# Fitting a helical minibinder to a Paenibacillus DUF1934 protein

A phenylalanine projected from a strand of the target, a DUF1934 domain-containing protein from Paenibacillus. Tyrosines, aliphatic side chains and charged residues completed the site, which a 64-residue minibinder faced mainly with its first and third helices. All structures and outcomes described here were predicted by computer, and none was tested in the laboratory.

Target sequence: MPDMKIAGIRLLSRQDGEEVLQEMPGEVMAMGQALYVKYKEPANEQGQETRTTLKITTDTVKMIRHGAVESEQSFQQERKHPGFYRAAYTSFNLSTHTHTLVMDMQGMYGQIRWTYDLYVYDECVGHFDISVDIQEETQS

Starting binder sequence: GVTPEQRIKMIFDGVVDAMGARLNEKQAREAVEILKEIIKEYPDDDDKEIAEKFAVALYEFRNR

This is the structural model for those sequences.
Amino acid sequence: MPDMKIAGIRLLSRQDGEEVLQEMPGEVMAMGQALYVKYKEPANEQGQETRTTLKITTDTVKMIRHGAVESEQSFQQERKHPGFYRAAYTSFNLSTHTHTLVMDMQGMYGQIRWTYDLYVYDECVGHFDISVDIQEETQS
Amino acid sequence: GVTPEQRIKMIFDGVVDAMGARLNEKQAREAVEILKEIIKEYPDDDDKEIAEKFAVALYEFRNR
């Protein structure tokens, strides 16, 4: 039975000329032909939690959010994927069109970077450049 | 029981989160007015349809 290992997660998001870095602890686990990375998002204003799982294969990243937000988005180079976002009073069918997806992984650790456009039907509603660094945590 | 104001806030917060939008206080007030106008203009739309229209409008607002 594979165990989740503790890792440091660094998420860098670039949008509209702005850059936001988030650093948090997370867990990684290799299972089958996929790597699973899990971390908690900061609680919303009502103190409700959302957890994110990244399912990473050789050519795809799937981002799954569960909790206060339920969401799935898939990213695959030069591909458009359907997805969804659901919260209390907000629900969308959202599509991603991924332009680049680059992975530099050594085992369960490394960096994944992708760029994509976000769509509601045929309308572009955002452009994103995402980097995720997964770092082996030193035992303290 | 959800009040109209609570409904507006929940749709607003959800769309902002879904789009990763960052708004200062003035922008947030202006964006809320945009959402109110969409709701008023489309009284028969459900929350999903309102949120989709607001997402497009918010993107256009942010890129001005």

At the start, binder residues Val15, Ala18, Ala51, Glu52 and Ala55 gathered around that phenylalanine, Phe92. Each variant was compared with its parent, the best design up to that point.

## The helices flanking Phe92

The first variant combined A55E and R62A in helix 3, and predicted affinity decreased sharply. Binder Ala55 had rested against target Phe92, while Arg62 had formed a salt bridge with target Asp16. The variant could not be placed reliably on the target. Pushing a carboxylate toward a hydrophobic surface and removing a charge pair could both be costly, but their effects were not separated.

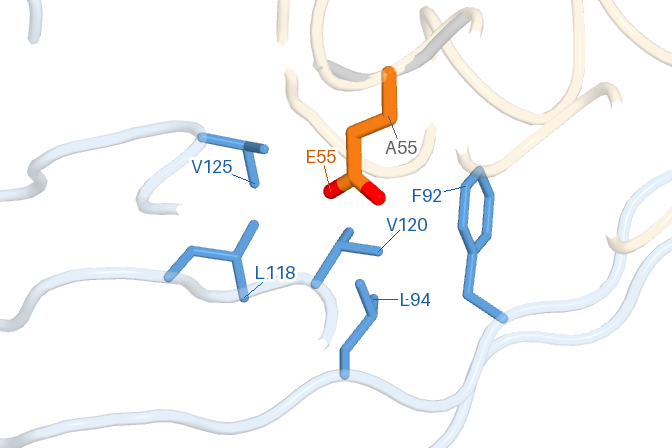
A55E laid onto the parent's pose, with the old side chain gray, the new one orange, and target residues including Phe92, Val120 and Val125 blue. Each close-up shows one of several predicted models, with close polar atoms joined by dashes; the discussion ignores those that don't recur across predictions.

A18P, in helix 1, also brought a large decrease in predicted affinity. The alanine had nestled against target Tyr85 and Phe92, whereas the proline variant had no dependable binding arrangement. Proline lacks the amide hydrogen that helical hydrogen bonding requires, so it may have distorted this stretch of the binder.

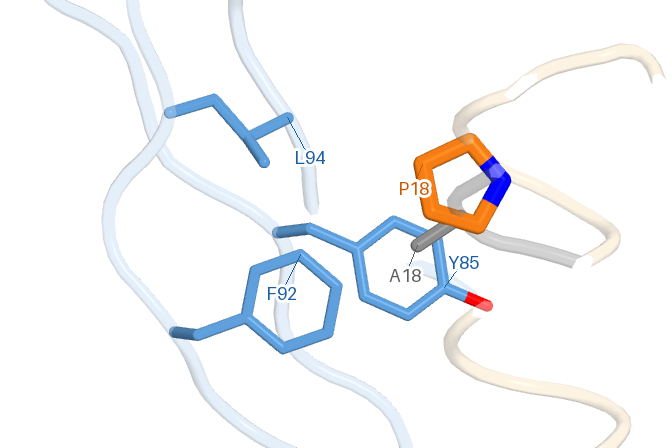
A18P beside target Tyr85, Phe92 and Leu94.

## The binder's loops and the target's Tyr89 loop

With R22K, in a binder loop, predicted affinity stayed about level. Lysine lay against target Val20 just as arginine had, suggesting that the hydrocarbon stem of either side chain could serve. The starting design remained the parent.

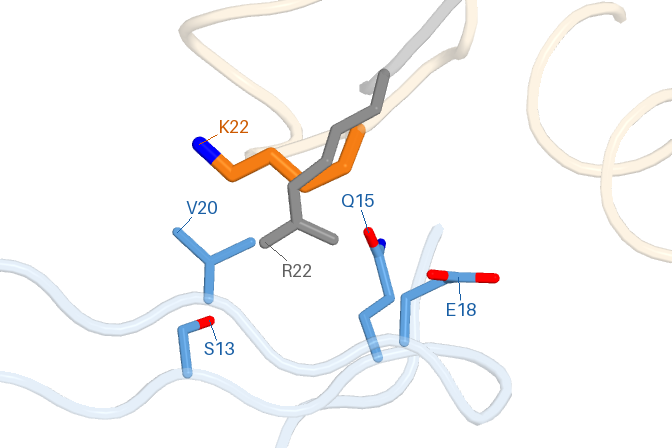
R22K near target Gln15, Glu18 and Val20.

Pairing V2I in the N-terminal loop with R62K in helix 3 increased predicted affinity. Isoleucine kept valine's contact with target Tyr89, perhaps offering the ring more hydrophobic surface. Lys62 only grazed target Asp16, where arginine had made a salt bridge, and binder Lys48 gained contact with target Phe92. Neither edit could be credited alone, and both were carried forward.

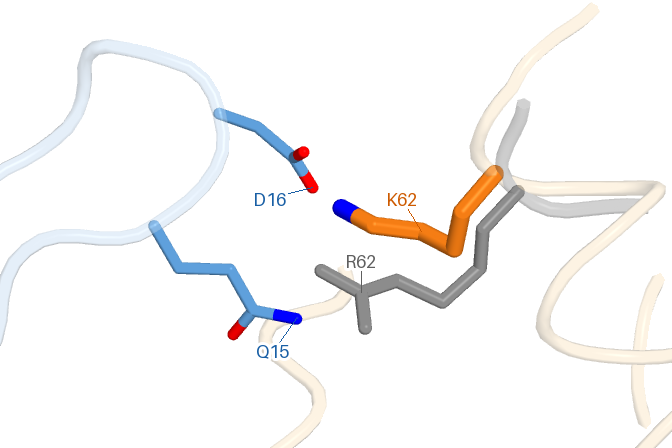
R62K beside target Gln15 and Asp16.

Predicted affinity increased again with M10A in helix 1. Like methionine, alanine touched target Tyr89 and made a backbone hydrogen bond to target Thr90, so the contacts did not explain the gain. Alanine's strong preference for helices may have contributed. This variant became the parent.

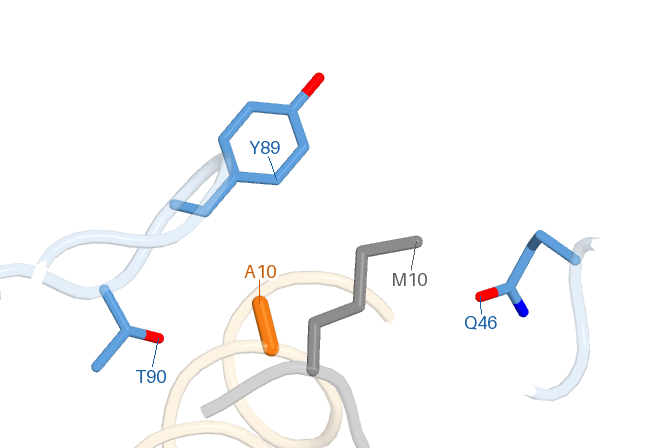
M10A near target Gln46, Tyr89 and Thr90.

## The strand around Val125

M19A in helix 1, together with Y59K in helix 3, decreased predicted affinity. Alanine preserved methionine's contact with target Val125. Binder Tyr59 had lain along the target strand from Cys124 to His127 and hydrogen-bonded to His127, while lysine reached only Cys124 and Val125, bonding to the Cys124 backbone. Among other shifts, binder Lys48 and Glu52 left target Phe92. The loss could not be assigned to one edit.

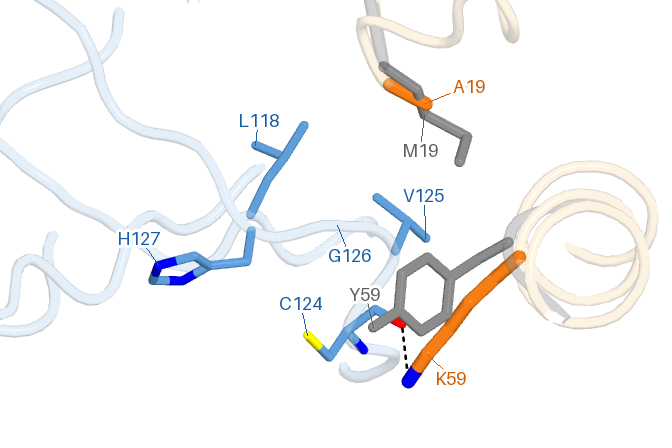
Y59K and M19A with target Leu118 and the strand from Cys124 to His127.

Made alone, Y59R likewise decreased predicted affinity. Arginine bonded to the backbone of target Cys124 and touched Val125, but gave up tyrosine's contacts with Gly126 and His127. Binder Lys48 and Glu52 again lost contact with target Phe92. A flat aromatic ring probably covered this strand better than a flexible cation, and the parent kept Tyr59.

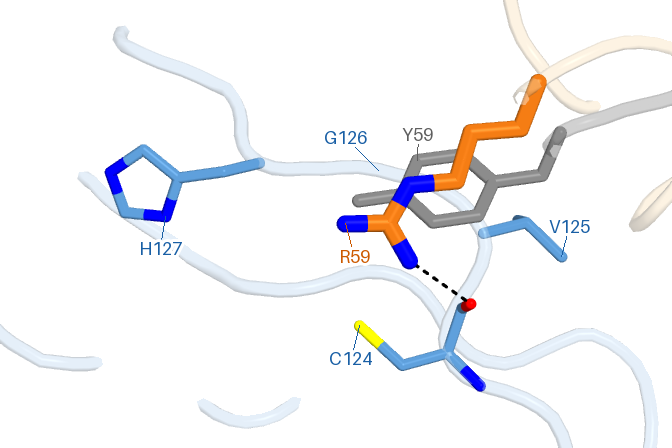
Y59R along target Cys124, Val125, Gly126 and His127.

## The charged residues of helix 1

The edit K9L produced a steep decrease in predicted affinity. Binder Lys9 had formed a salt bridge with Glu45 in a target loop, and with leucine no trustworthy complex emerged. A hydrocarbon side chain cannot complement a carboxylate, so the charge pair had probably helped to position helix 1.

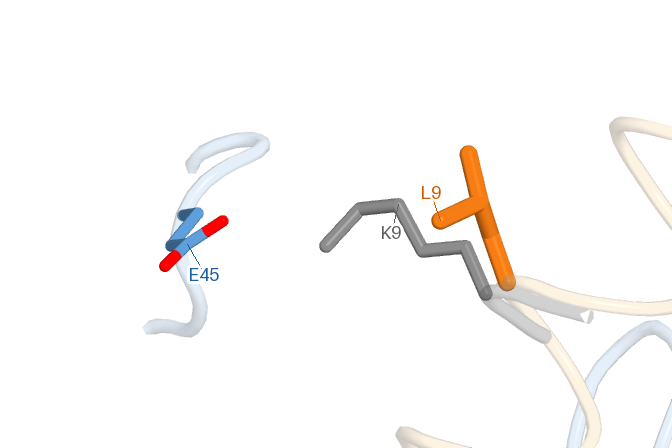
K9L laid onto the parent's pose beside target Glu45.

When D17L in helix 1 was combined with G20T in the following loop, predicted affinity decreased greatly. Binder Asp17 had formed a salt bridge with target Arg65 and had both touched and hydrogen-bonded to target Tyr85. Gly20 had merely brushed target Gln15. The variant's placement was too uncertain to assign contacts. Leucine could supply neither polar interaction, although replacing glycine might also have strained the loop.

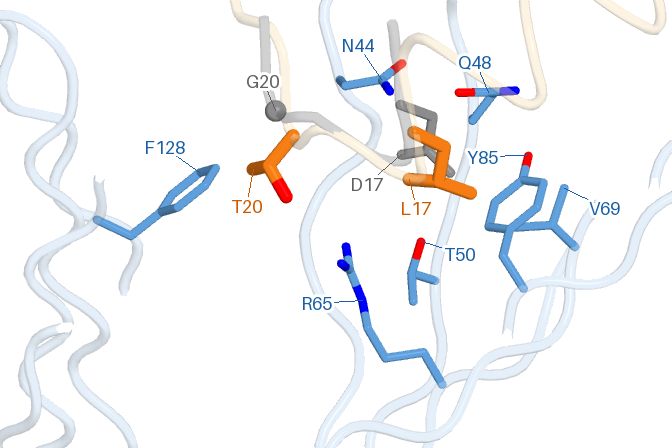
D17L and G20T with target residues including Arg65, Val69 and Tyr85.

## The surface spanning Tyr85, Phe92 and Tyr121

In helix 3, E52I decreased predicted affinity. Glutamate had stretched across target Phe92, Val120 and Tyr121, but isoleucine met only Tyr121, and binder Lys48 shifted from target Phe92 to Ser91. Reach seemed to matter more here than hydrophobicity, since the shorter, branched side chain covered less of the site.

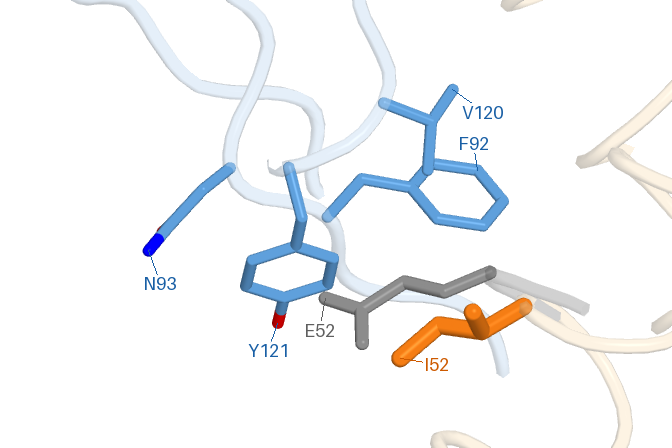
E52I near target Phe92, Val120 and Tyr121.

A decrease in predicted affinity also followed the helix 1 pair A10V and A18S. Valine retained alanine's contacts with target Tyr89 and Thr90, and serine still met target Tyr85 and Phe92, so the contacts left the result unexplained. Both residues favor helices less than alanine does, and a hydroxyl might have been poorly accommodated beside the rings.

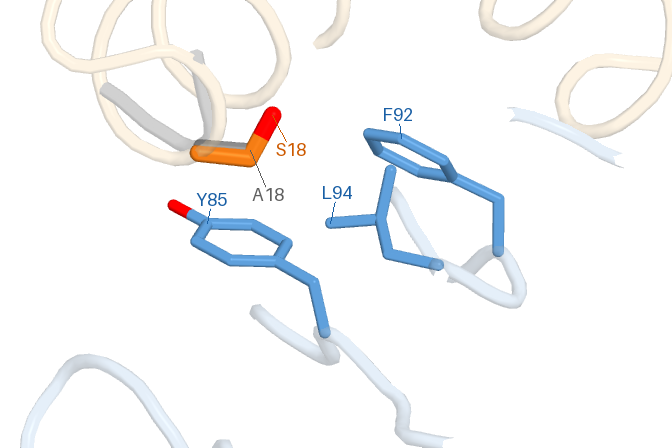
A18S next to target Tyr85, Phe92 and Leu94.

Reversing a helix 3 charge with K48E decreased predicted affinity. Glutamate kept lysine's contact with target Phe92 and added Ser91, so lost packing was not the evident cause. Another negative charge may have been unwelcome near the target's acidic Asp122 and Glu123, or within this already acidic part of the binder.

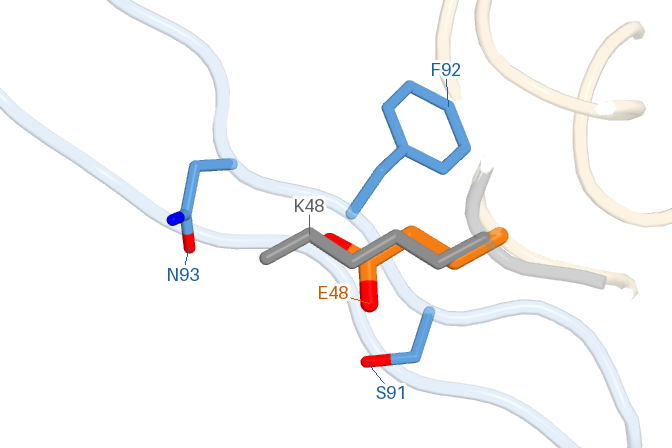
K48E beside target Ser91, Phe92 and Asn93.

The helix 1 reversal D17K led to a large decrease in predicted affinity. Lysine lay against target Val69 and Tyr85 but lacked aspartate's salt bridge to Arg65 and hydrogen bond to Tyr85. The bridge from binder Lys9 to target Glu45 disappeared too. Together with the earlier leucine variant, this suggested that position 17 needed a carboxylate facing the target's arginine.

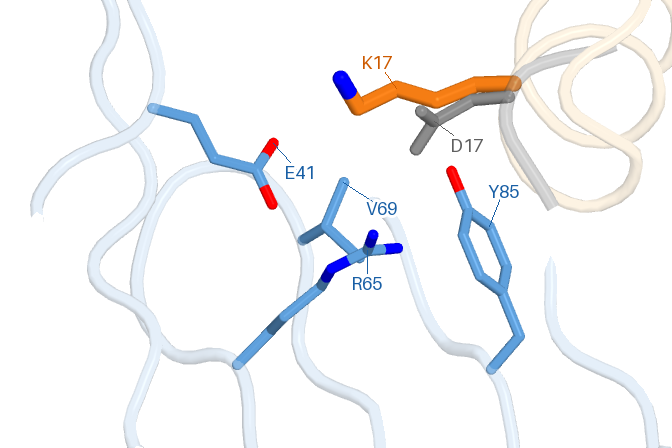
D17K among target Glu41, Arg65, Val69 and Tyr85.

At the neighboring position, A18I decreased predicted affinity. Isoleucine kept alanine's contacts with target Tyr85 and Phe92 and also reached Leu94. Elsewhere, however, binder Ala10 lost its backbone bond to target Thr90, Glu52 left target Phe92, and Tyr59 left target Cys124. The added bulk may have wedged the surfaces apart, and Ala18 stayed in the parent.

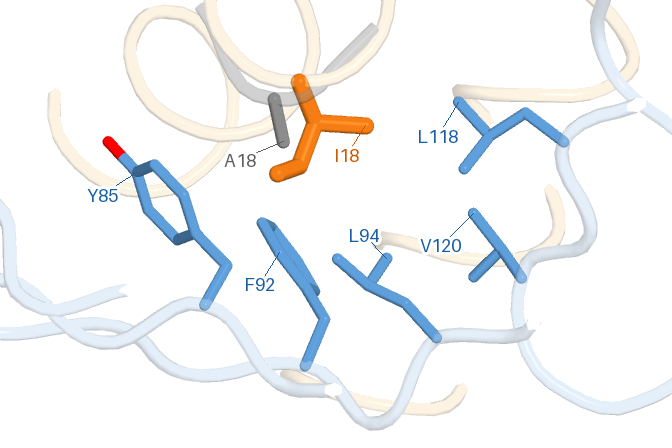
A18I with target residues including Tyr85, Phe92 and Leu94.

The same substitution in helix 3, A51I, greatly increased predicted affinity. Alanine had touched only target Phe92, whereas isoleucine spanned Phe92 and Tyr121, probably filling spare hydrophobic space between the rings. Binder Ala18 now reached target Leu94, Lys48 moved to target Tyr121, and Glu52 hydrogen-bonded to the backbone of target Asp122. The gain came even though Lys48 and Glu52 left Phe92 and binder Ala10 lost its bond to target Thr90, a caution against blaming those same losses for earlier decreases. This variant became the parent.

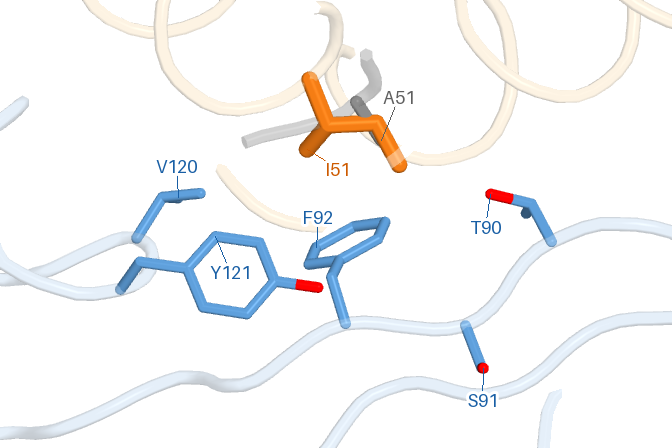
A51I with target residues including Phe92, Val120 and Tyr121.

## The rim at Asp16

N63Q, near the tip of helix 3, left predicted affinity essentially unchanged. Both amides hydrogen-bonded to target Asp16, so the extra methylene appeared to be tolerated without benefit. The parent kept Asn63.

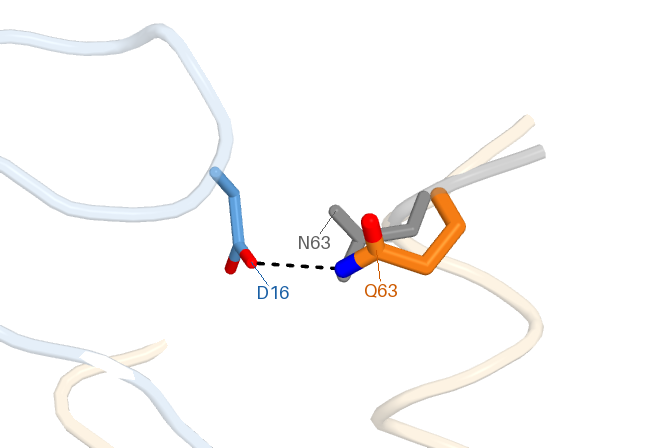
N63Q beside target Asp16.

## The interface as a whole

The best design overall was the A51I variant, which also carried V2I, M10A and R62K. Its predicted affinity was far above that of the start, and its interface was modelled with confidence.

Final binder sequence: GITPEQRIKAIFDGVVDAMGARLNEKQAREAVEILKEIIKEYPDDDDKEIIEKFAVALYEFKNR

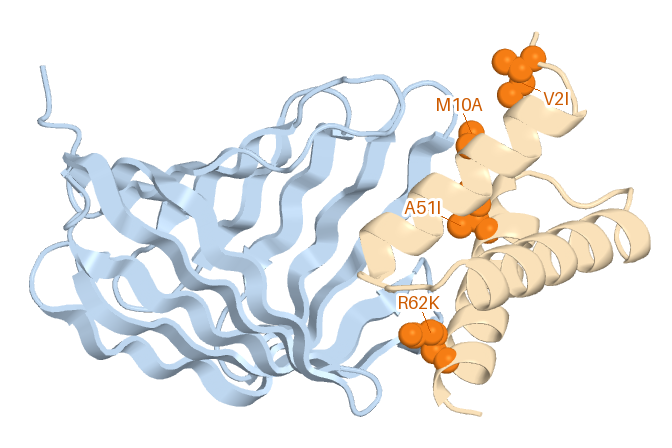
The whole final complex, with the target pale blue, the binder pale orange, and side chains that differ from the start as orange spheres.

The predictions favored a closely fitted hydrophobic center around target Phe92. On the binder, this meant isoleucine at position 51, reaching to target Tyr121, alongside Val15 and small alanines at 18 and 55. Around that center they favored Lys9 opposite target Glu45, Asp17 opposite target Arg65 and Tyr85, and the ring of Tyr59 along the target strand from Val125 to His127. Binder Ala10, Lys48 and Glu52 were also preferred to the alternatives tried, while positions 22 and 63 accepted similar side chains.

The predictions disfavored removing the charge pairs of helix 1, placing proline or extra bulk at binder position 18, and trading the ring at 59 for a flexible cation. A charge at 55 also looked risky, although it was tried only alongside another edit.